Designing an antibody Fv against a Shewanella zinc finger protein

The target is a TraR/DksA C4-type zinc finger protein from Shewanella: MKTDNIVDKLSKIEIDLKTQAQRFLPHNMAHLNLQTHTISQSIQLMTETLGKKHPITLQLIQLDAAWCQLEMGLYGLCSDCEIQINHQVLEQFPLKQRCSSCEEKHLHLAHKRKLSHC

The starting Fv, with VH and VL each numbered sequentially, is: VH: QVQLQQSGPGLVKPSQTLSLTCGISGDSITSSLIAWNWLRQSPSRGLEWLGRTYYVGSWRNDYAVSMKSRITINPDTSRNQFSLQLNSVTPEDTAVYYCARMKTLKPGDTVGKIDVWGRGTLVTVSS VL: QSVLTQPPSASGTPGQRVTISCSGSSSNIGTGVVNWYQQVPGKPPKLLIYYHIRKASGVSDRFSGSKSGTSASLAISGLQSEDEADYYCEAPDSNTNDAVFGGGTKLTVL

This is the structural model for those sequences.
């Protein structure tokens, strides 16, 4: 996947996710514009309003990780074992962080601290 | 923090060679995912990219199409610096010259951001 | 002529929203990332927005970027006197590997 292509994809995903997240804000927060927030600010707000396990919150967390991996030169590598994630999988799921075997192991261990702090 | 320190003469005569040097502190000239750039700025032309040098197992250079015939950028690993030479200057080369760090997303990639700038050196080309 | 086209000037009053356009082609903005730089008089340029939409460290939430097709835009909301500066867009050219810049936009706060 070309680097320019992934920047376009991540940027579109960010805009779409923040648009979706905006619709979940309670009325007393309707004045906020999530498009101007950082992803970290959006994650914090969605965690407080929808919970950490909500699909929007989880996707924002994955998006943050994907941007961090990209800026570290690690995008497309499994965050656990560093093998290249299948390119066709990344075309379809640009936020995928782990290869299939490591994803299976991760679900059993429930750890989320790798490469997410940019 | 990364800082860039420029040096070189501020006055150059037409047809001579403009020579500038940029010293790097807080980073290594061979750093991964980094390209070292020269740019210039004048009132008539605005901000122009001139070229870059970077290390990806070997040294590579990219030069602006408009400058290729006259420009050389050389790294000096032992001094942690890189230089600009621009041959056969005319008064149209009068500008503030900047060295700058570009952080890239892949080794040798053109996709990146210029996140650290030198202070600039005014070079006047005049008789 | 600059490769990317920006208006030479823009203006607004304090509190207003101002946008600065940047027009390119399929070989630069269309396929590449867009970065924005702010230059206060007497100082070097400073990275403001990178990769179309992301803010550089320390940049106010009042600044935002966007890209559509072969064009990009910088928006400044809640305009303040300190925003008076020159603004440059930049993108890579996929054919030459050049970094290409807009001509710059001088923003005046009235």
């Amino acid at each position: 996947m070309k680097t320019d292509n992934i920047v376009d994809k991540l940027s579109k995903i960010e805009i779409d996710l923040k648009t979706q997240a905006q619709r979940f804000l309670p009325h007393n927060m309707a004045h906020l514009n999530l498009q101007t927030h950082t992803i970290s600010q959006s994650i914090q707000l969605m965690t407080e309003t929808l919970g950490k396990k909500h699909p929007i919150t989880l996707q924002l967390i994955q998006l943050d990780a994907a941007w961090c991996q990209l800026e570290m030169g690690l995008y497309g590598l499994c965050s656990d074992c560093e093998i290249q994630i299948n390119h066709q999988v990344l075309e379809q799921f640009p936020l995928k962080q782990r290869c299939s075997s490591c994803e299976e192991k991760h679900l059993h261990l429930a750890h989320k601290r790798k490469l997410s702090h940019c | 923090q990364v800082q860039l320190q420029q040096s070189g003469p501020g006055l150059v005569k037409p047809s001579q060679t403009l020579s500038l040097t940029c010293g790097i502190s807080g980073d290594s000239i061979t750093s991964s995912l980094i390209a070292w750039n020269w740019l210039r700025q004048s009132p008539s032309r605005g901000l122009e990219w001139l070229g870059r040098t970077y290390y990806v197992g070997s040294w590579r250079n990219d030069y602006a199409v408009s400058m290729k015939s006259r420009i050389t950028i050389n790294p000096d690993t032992s001094r942690n610096q890189f230089s600009l030479q621009l041959n056969s200057v005319t008064p149209e080369d009068t500008a503030v010259y900047y060295c700058a760090r570009m952080k890239t997303l892949k080794p040798g990639d053109t996709v990146g951001k210029i996140d650290v700038w030198g202070r600039g050196t005014l070079v006047t080309v005049s008789s | 002529q600059s490769v990317l086209t920006q208006p030479p000037s823009a203006s607004g009053t304090p509190g207003q929203r101002v946008t600065i356009s940047c027009s390119g082609s399929s070989s630069n903005i269309g396929t590449g990332v867009v970065n924005w730089y702010q230059q206060v008089p007497g100082k070097p340029p400073k990275l403001l927005i990178y990769y179309h939409i992301r803010k550089a460290s320390g940049v106010s939430d009042r600044f935002s970027g966007s890209k559509s097709g072969t064009s990009a835009s910088l928006a400044i909301s809640g305009l303040q006197s300190e925003d008076e500066a020159d603004y440059y867009c930049e993108a890579p050219d996929s054919n030459t590997n050049d970094a290409v810049f807009g001509g710059g936009t001088k923003l005046t706060v009235l």

All structures and binding changes here are computed predictions, not measurements.

The first candidate changes VH lysine 113 to arginine. This CDR-H3 lysine forms a salt bridge with target Glu71. What does the edit do to the interaction?

Result: Nothing notable; the predicted interaction holds, and the starting design stays. Arginine keeps the salt bridge and VH Val111 gains contact with target Asp4, but VL Tyr50 and VL Arg54 lose their links to Glu71. The gains and losses may cancel.

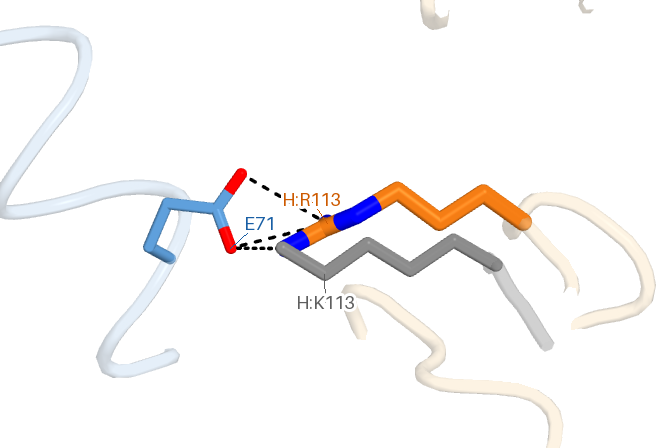
VH lysine 113 to arginine beside target Glu71, with the old side chain gray, the new one orange and the target blue. Here and below, any dashes link polar atoms that lie close in one sampled model; the discussion ignores those that don't recur across predictions.

VL Tyr50, in the framework, rests against target Glu71 and hydrogen-bonds to it, while VL Ile53, in CDR-L2, lies against target Ser11 and Glu14. Does changing tyrosine 50 to glutamate and isoleucine 53 to threonine give a tighter or a looser binder?

Result: Far looser, by prediction, and both edits are dropped. No reliable bound arrangement emerges. Repulsion from Glu71 and lost packing at position 53 are both plausible, but their effects cannot be separated.

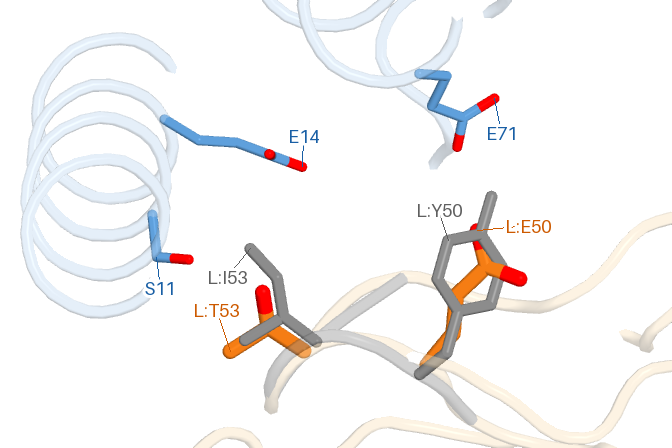
VL tyrosine 50 to glutamate and isoleucine 53 to threonine, with target Ser11, Glu14 and Glu71.

Now take VH lysine 106 to phenylalanine with VL histidine 52 to valine. The CDR-H3 lysine grazes target Met1 and Thr3; the CDR-L2 histidine contacts target Val7 and hydrogen-bonds to Asp8. Is this candidate predicted to bind more strongly?

Result: No, it is expected to bind much more weakly and is set aside. Its placement on the target is uncertain. Valine's side chain cannot hydrogen-bond to Asp8, though the phenylalanine could also be responsible.

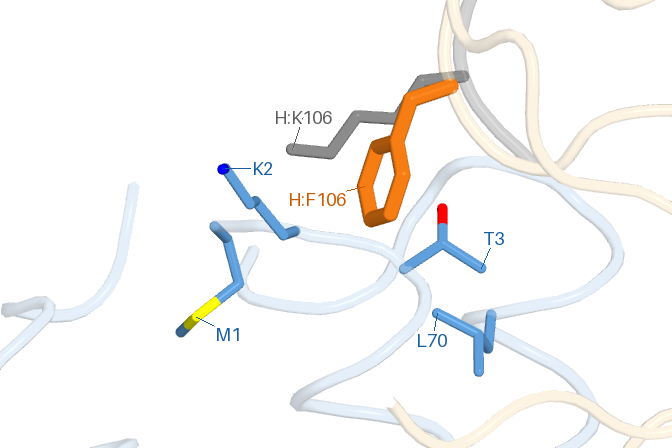
VH lysine 106 to phenylalanine, with target Met1, Lys2, Thr3 and Leu70.

VH Leu105, in CDR-H3, sits against target Thr3 and Leu70, and VL Tyr50 hydrogen-bonds to target Glu71. What happens on changing leucine 105 to valine and tyrosine 50 to arginine?

Result: The predicted interaction tightens, and both edits enter the best design so far. Valine keeps the leucine's partners, while arginine lies along Glu71 and forms a salt bridge with it. Pairing opposite charges is a likely benefit, although neither edit is tested alone.

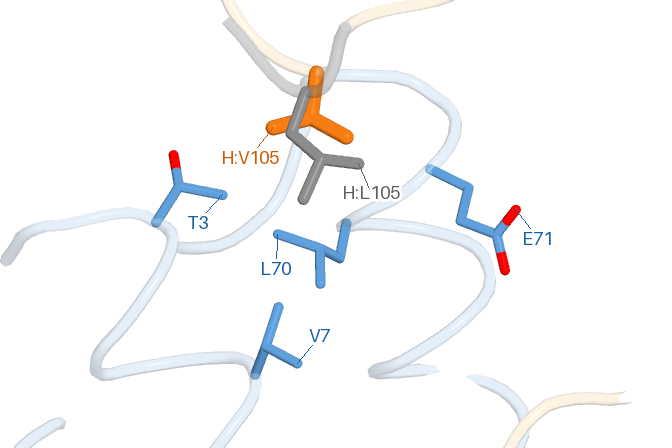
VH leucine 105 to valine, with target Thr3, Val7, Leu70 and Glu71.

Consider VL isoleucine 53 to serine, at the position spanning Ser11 and Glu14 on a target helix. Relative to the best design so far, is this a tighter or a looser binder?

Result: Far looser in the model, so isoleucine stays. Serine only brushes Ser11 and misses Glu14, and VH Val111 loses contact with target Thr3. A small polar side chain probably leaves too much of this helix uncovered.

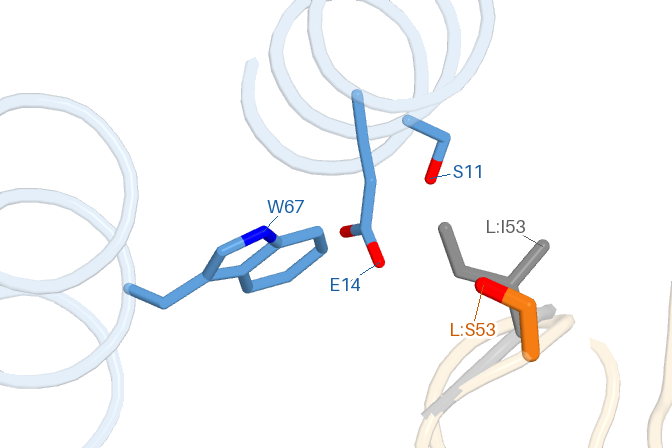
VL isoleucine 53 to serine, with target Ser11, Glu14 and Trp67.

Changing VL isoleucine 53 to valine instead offers target Ser11 and Glu14 a side chain that is still branched and nonpolar, but one carbon smaller. Is stronger binding predicted?

Result: No, predicted binding is much weaker, and isoleucine again stays. Valine holds Ser11 but loses Glu14, which suggests that nonpolar character is not enough without reach.

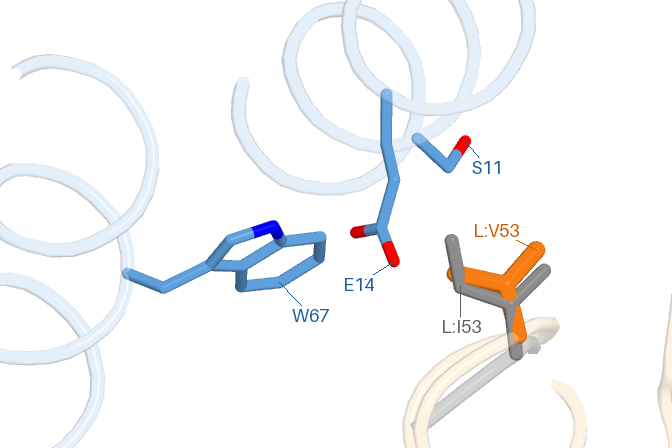
VL isoleucine 53 to valine, with target Ser11, Glu14 and Trp67.

Back in CDR-H3, VH Lys113 still forms its salt bridge with target Glu71. What does changing lysine 113 to histidine do to the interaction?

Result: It tightens the modelled interaction and is carried forward. Histidine scarcely reaches Glu71, and a contact between VL Tyr51 and target Val7 disappears, so the contacts do not explain the gain. Perhaps, with VL Arg50 and Arg54 now both near Glu71, another positive charge there is surplus.

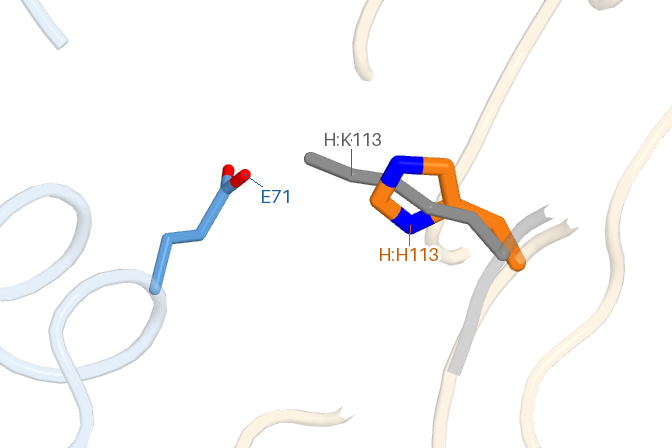
VH lysine 113 to histidine, with target Glu71.

VL Val33, in CDR-L1, makes a nonpolar contact with target Val7. Does changing valine 33 to leucine give a tighter or a looser binder than the best design so far?

Result: Much looser, as computed, so valine remains. Leucine touches target Asp4 as well as Val7, and VH Leu33 meets target Met72, but VH Val111 comes away from target Thr3. The larger side chain may shift how the Fv sits; added contacts need not mean a better fit.

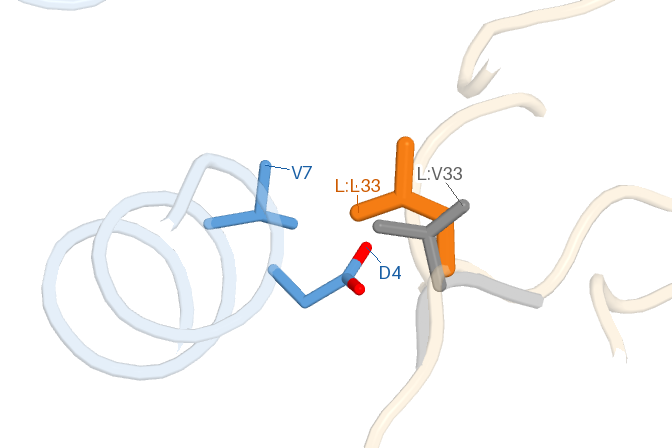
VL valine 33 to leucine, with target Asp4 and Val7.

Its neighbour, VL Gly32, has no side chain and only skims target Asp4. Is changing glycine 32 to arginine predicted to strengthen binding?

Result: Yes, stronger binding is predicted, and the edit is kept. Arginine lies against Asp4 and forms a salt bridge with it. VL Val33 also gains packing and a backbone hydrogen bond with Asp4, and VH Leu33 meets target Met72. The long, positive side chain appears to engage an underused negative charge.

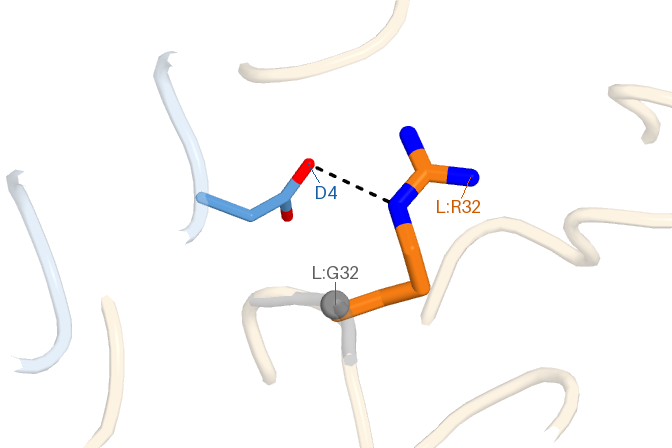
VL glycine 32 to arginine, with target Asp4.

VL Tyr51, in CDR-L2, leans on target Trp67 and Glu71. What does changing tyrosine 51 to glycine do to the interaction?

Result: It greatly loosens the predicted interaction and is discarded. The model finds no dependable way to seat the Fv. Glycine removes the aromatic ring and makes the backbone more flexible, and either could account for the loss.

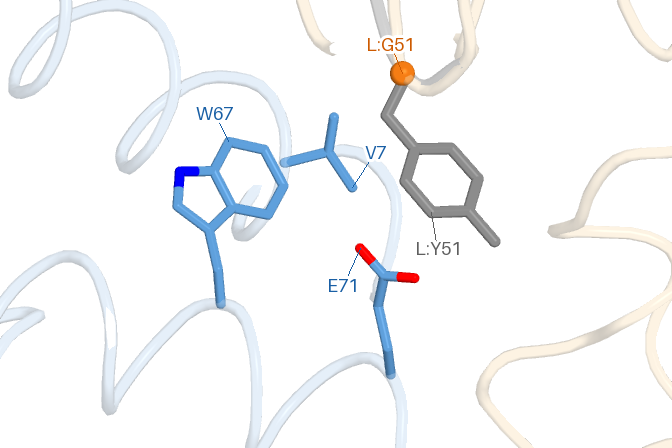
VL tyrosine 51 to glycine, overlaid on the earlier design's pose, with target Val7, Trp67 and Glu71.

VH Val111, in CDR-H3, touches target Thr3. VL Arg54, in CDR-L2, lies against target Trp67 and forms a salt bridge with Glu71. Does changing valine 111 to phenylalanine and arginine 54 to tyrosine make a tighter or a looser binder?

Result: A far looser one is predicted, with no trustworthy bound structure, and neither edit is kept. Tyrosine gives up the charge that pairs with Glu71, and phenylalanine may crowd Thr3; either or both could matter.

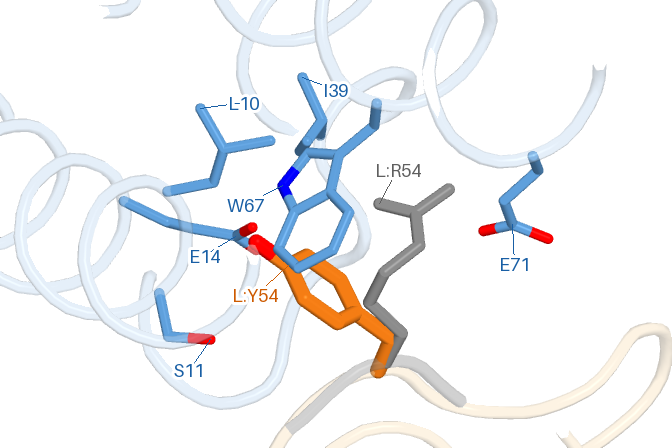
VL arginine 54 to tyrosine, overlaid on the earlier design's pose, with target residues including Glu14, Trp67 and Glu71.

Another candidate combines VL arginine 50 to asparagine with VL isoleucine 53 to histidine. The arginine pairs with target Glu71, and the isoleucine covers target Ser11 and Glu14. Is it predicted to bind more strongly?

Result: No, it is expected to bind more weakly and is not adopted. Histidine keeps both partners, hydrogen-bonds to Glu14 and reaches target Trp67, but asparagine makes no lasting contact. Elsewhere, VH Lys106 hydrogen-bonds to the backbone of target Met1, VL Tyr51 regains target Val7, and VH Leu33 leaves target Met72. Losing the salt bridge may outweigh the gains, though neither edit is isolated.

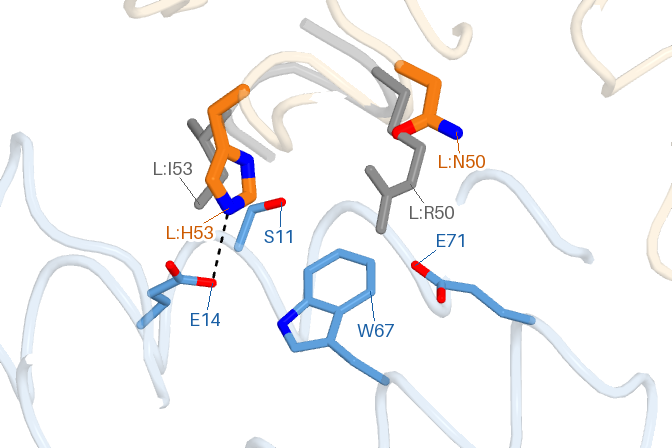
VL arginine 50 to asparagine and isoleucine 53 to histidine, with target Ser11, Glu14, Trp67 and Glu71.

VL Thr31, in CDR-L1, makes only glancing contact with target Asp4. What does changing threonine 31 to histidine do?

Result: Nothing notable; the computed interaction holds, and threonine stays. Histidine is just as marginal to Asp4, suggesting that this position lies at the rim of the interface.

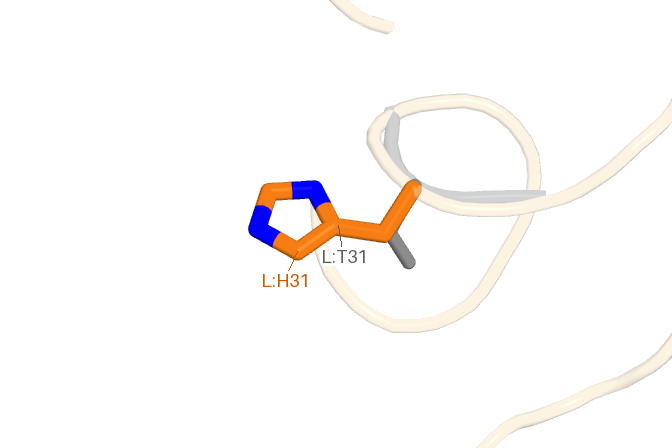
VL threonine 31 to histidine, with no target residue close enough to draw.

Now change VL arginine 54 to threonine on its own, replacing the side chain that rests on target Trp67 and pairs with Glu71. Is this tighter or looser than the best design so far?

Result: Far looser by prediction, so arginine is retained. The Fv can no longer be placed with confidence. Threonine, like the tyrosine tried here, is uncharged, which is consistent with a need for both reach and positive charge.

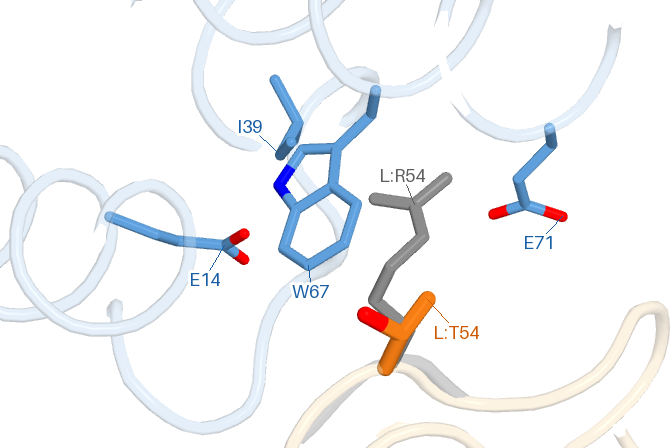
VL arginine 54 to threonine, overlaid on the earlier design's pose, with target Glu14, Ile39, Trp67 and Glu71.

VH Lys106 just brushes target Thr3 in the best design so far. Is changing lysine 106 to arginine predicted to give stronger binding?

Result: No, predicted binding is comparable, and lysine stays. Arginine hydrogen-bonds to the backbone of target Met1, and VL Tyr51 picks up target Val7. A bond to a possibly mobile chain end may be worth little.

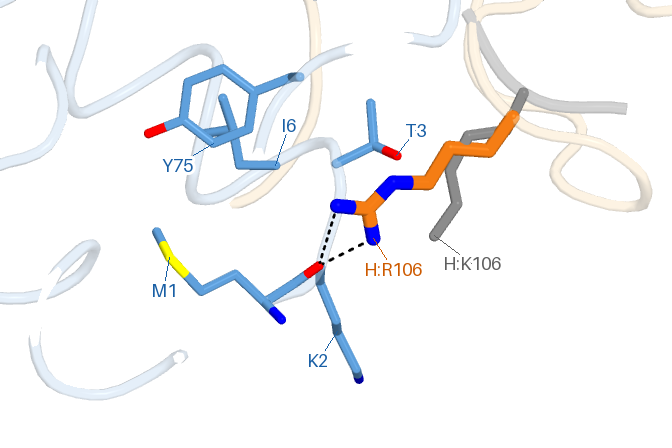
VH lysine 106 to arginine, with target Met1, Lys2, Thr3, Ile6 and Tyr75.

The best design overall carries VH leucine 105 to valine, VH lysine 113 to histidine, VL glycine 32 to arginine and VL tyrosine 50 to arginine. It is predicted to bind far better than the start, through a confidently modelled interface.

Its sequence is: VH: QVQLQQSGPGLVKPSQTLSLTCGISGDSITSSLIAWNWLRQSPSRGLEWLGRTYYVGSWRNDYAVSMKSRITINPDTSRNQFSLQLNSVTPEDTAVYYCARMKTVKPGDTVGHIDVWGRGTLVTVSS VL: QSVLTQPPSASGTPGQRVTISCSGSSSNIGTRVVNWYQQVPGKPPKLLIRYHIRKASGVSDRFSGSKSGTSASLAISGLQSEDEADYYCEAPDSNTNDAVFGGGTKLTVL

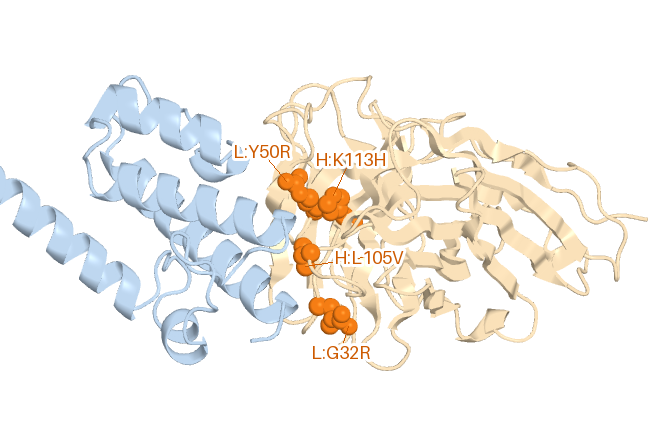
The whole final complex, with the target pale blue, the binder pale orange and the side chains that differ from the start as orange spheres.

Against this target, the predictions favor well-placed positive charges facing its acidic helices: VL Arg32 at target Asp4, and VL Arg50 and Arg54 at target Glu71. VL Lys67, never edited, pairs similarly with target Asp8. More charge is not always preferred, since histidine does better than lysine at VH 113 with VL Arg50 in place.

They also favor closely fitted packing: an aromatic ring at VL 51 against target Trp67, isoleucine's reach at VL 53 across target Ser11 and Glu14, and a compact valine at VL 33 against target Val7. VL His52, which hydrogen-bonds to target Asp8, seems worth keeping, though it is changed only in a pair. VH Val105, Asp109 and Val111 gather around target Thr3, with Val105 also meeting Leu70.

The predictions argue against shrinking VL 51 or 53, enlarging VL 33, removing the charge at VL 54 and, less certainly, putting an acidic or short neutral residue at VL 50. Histidine at VL 31 and arginine at VH 106 are tolerated but bring no predicted gain.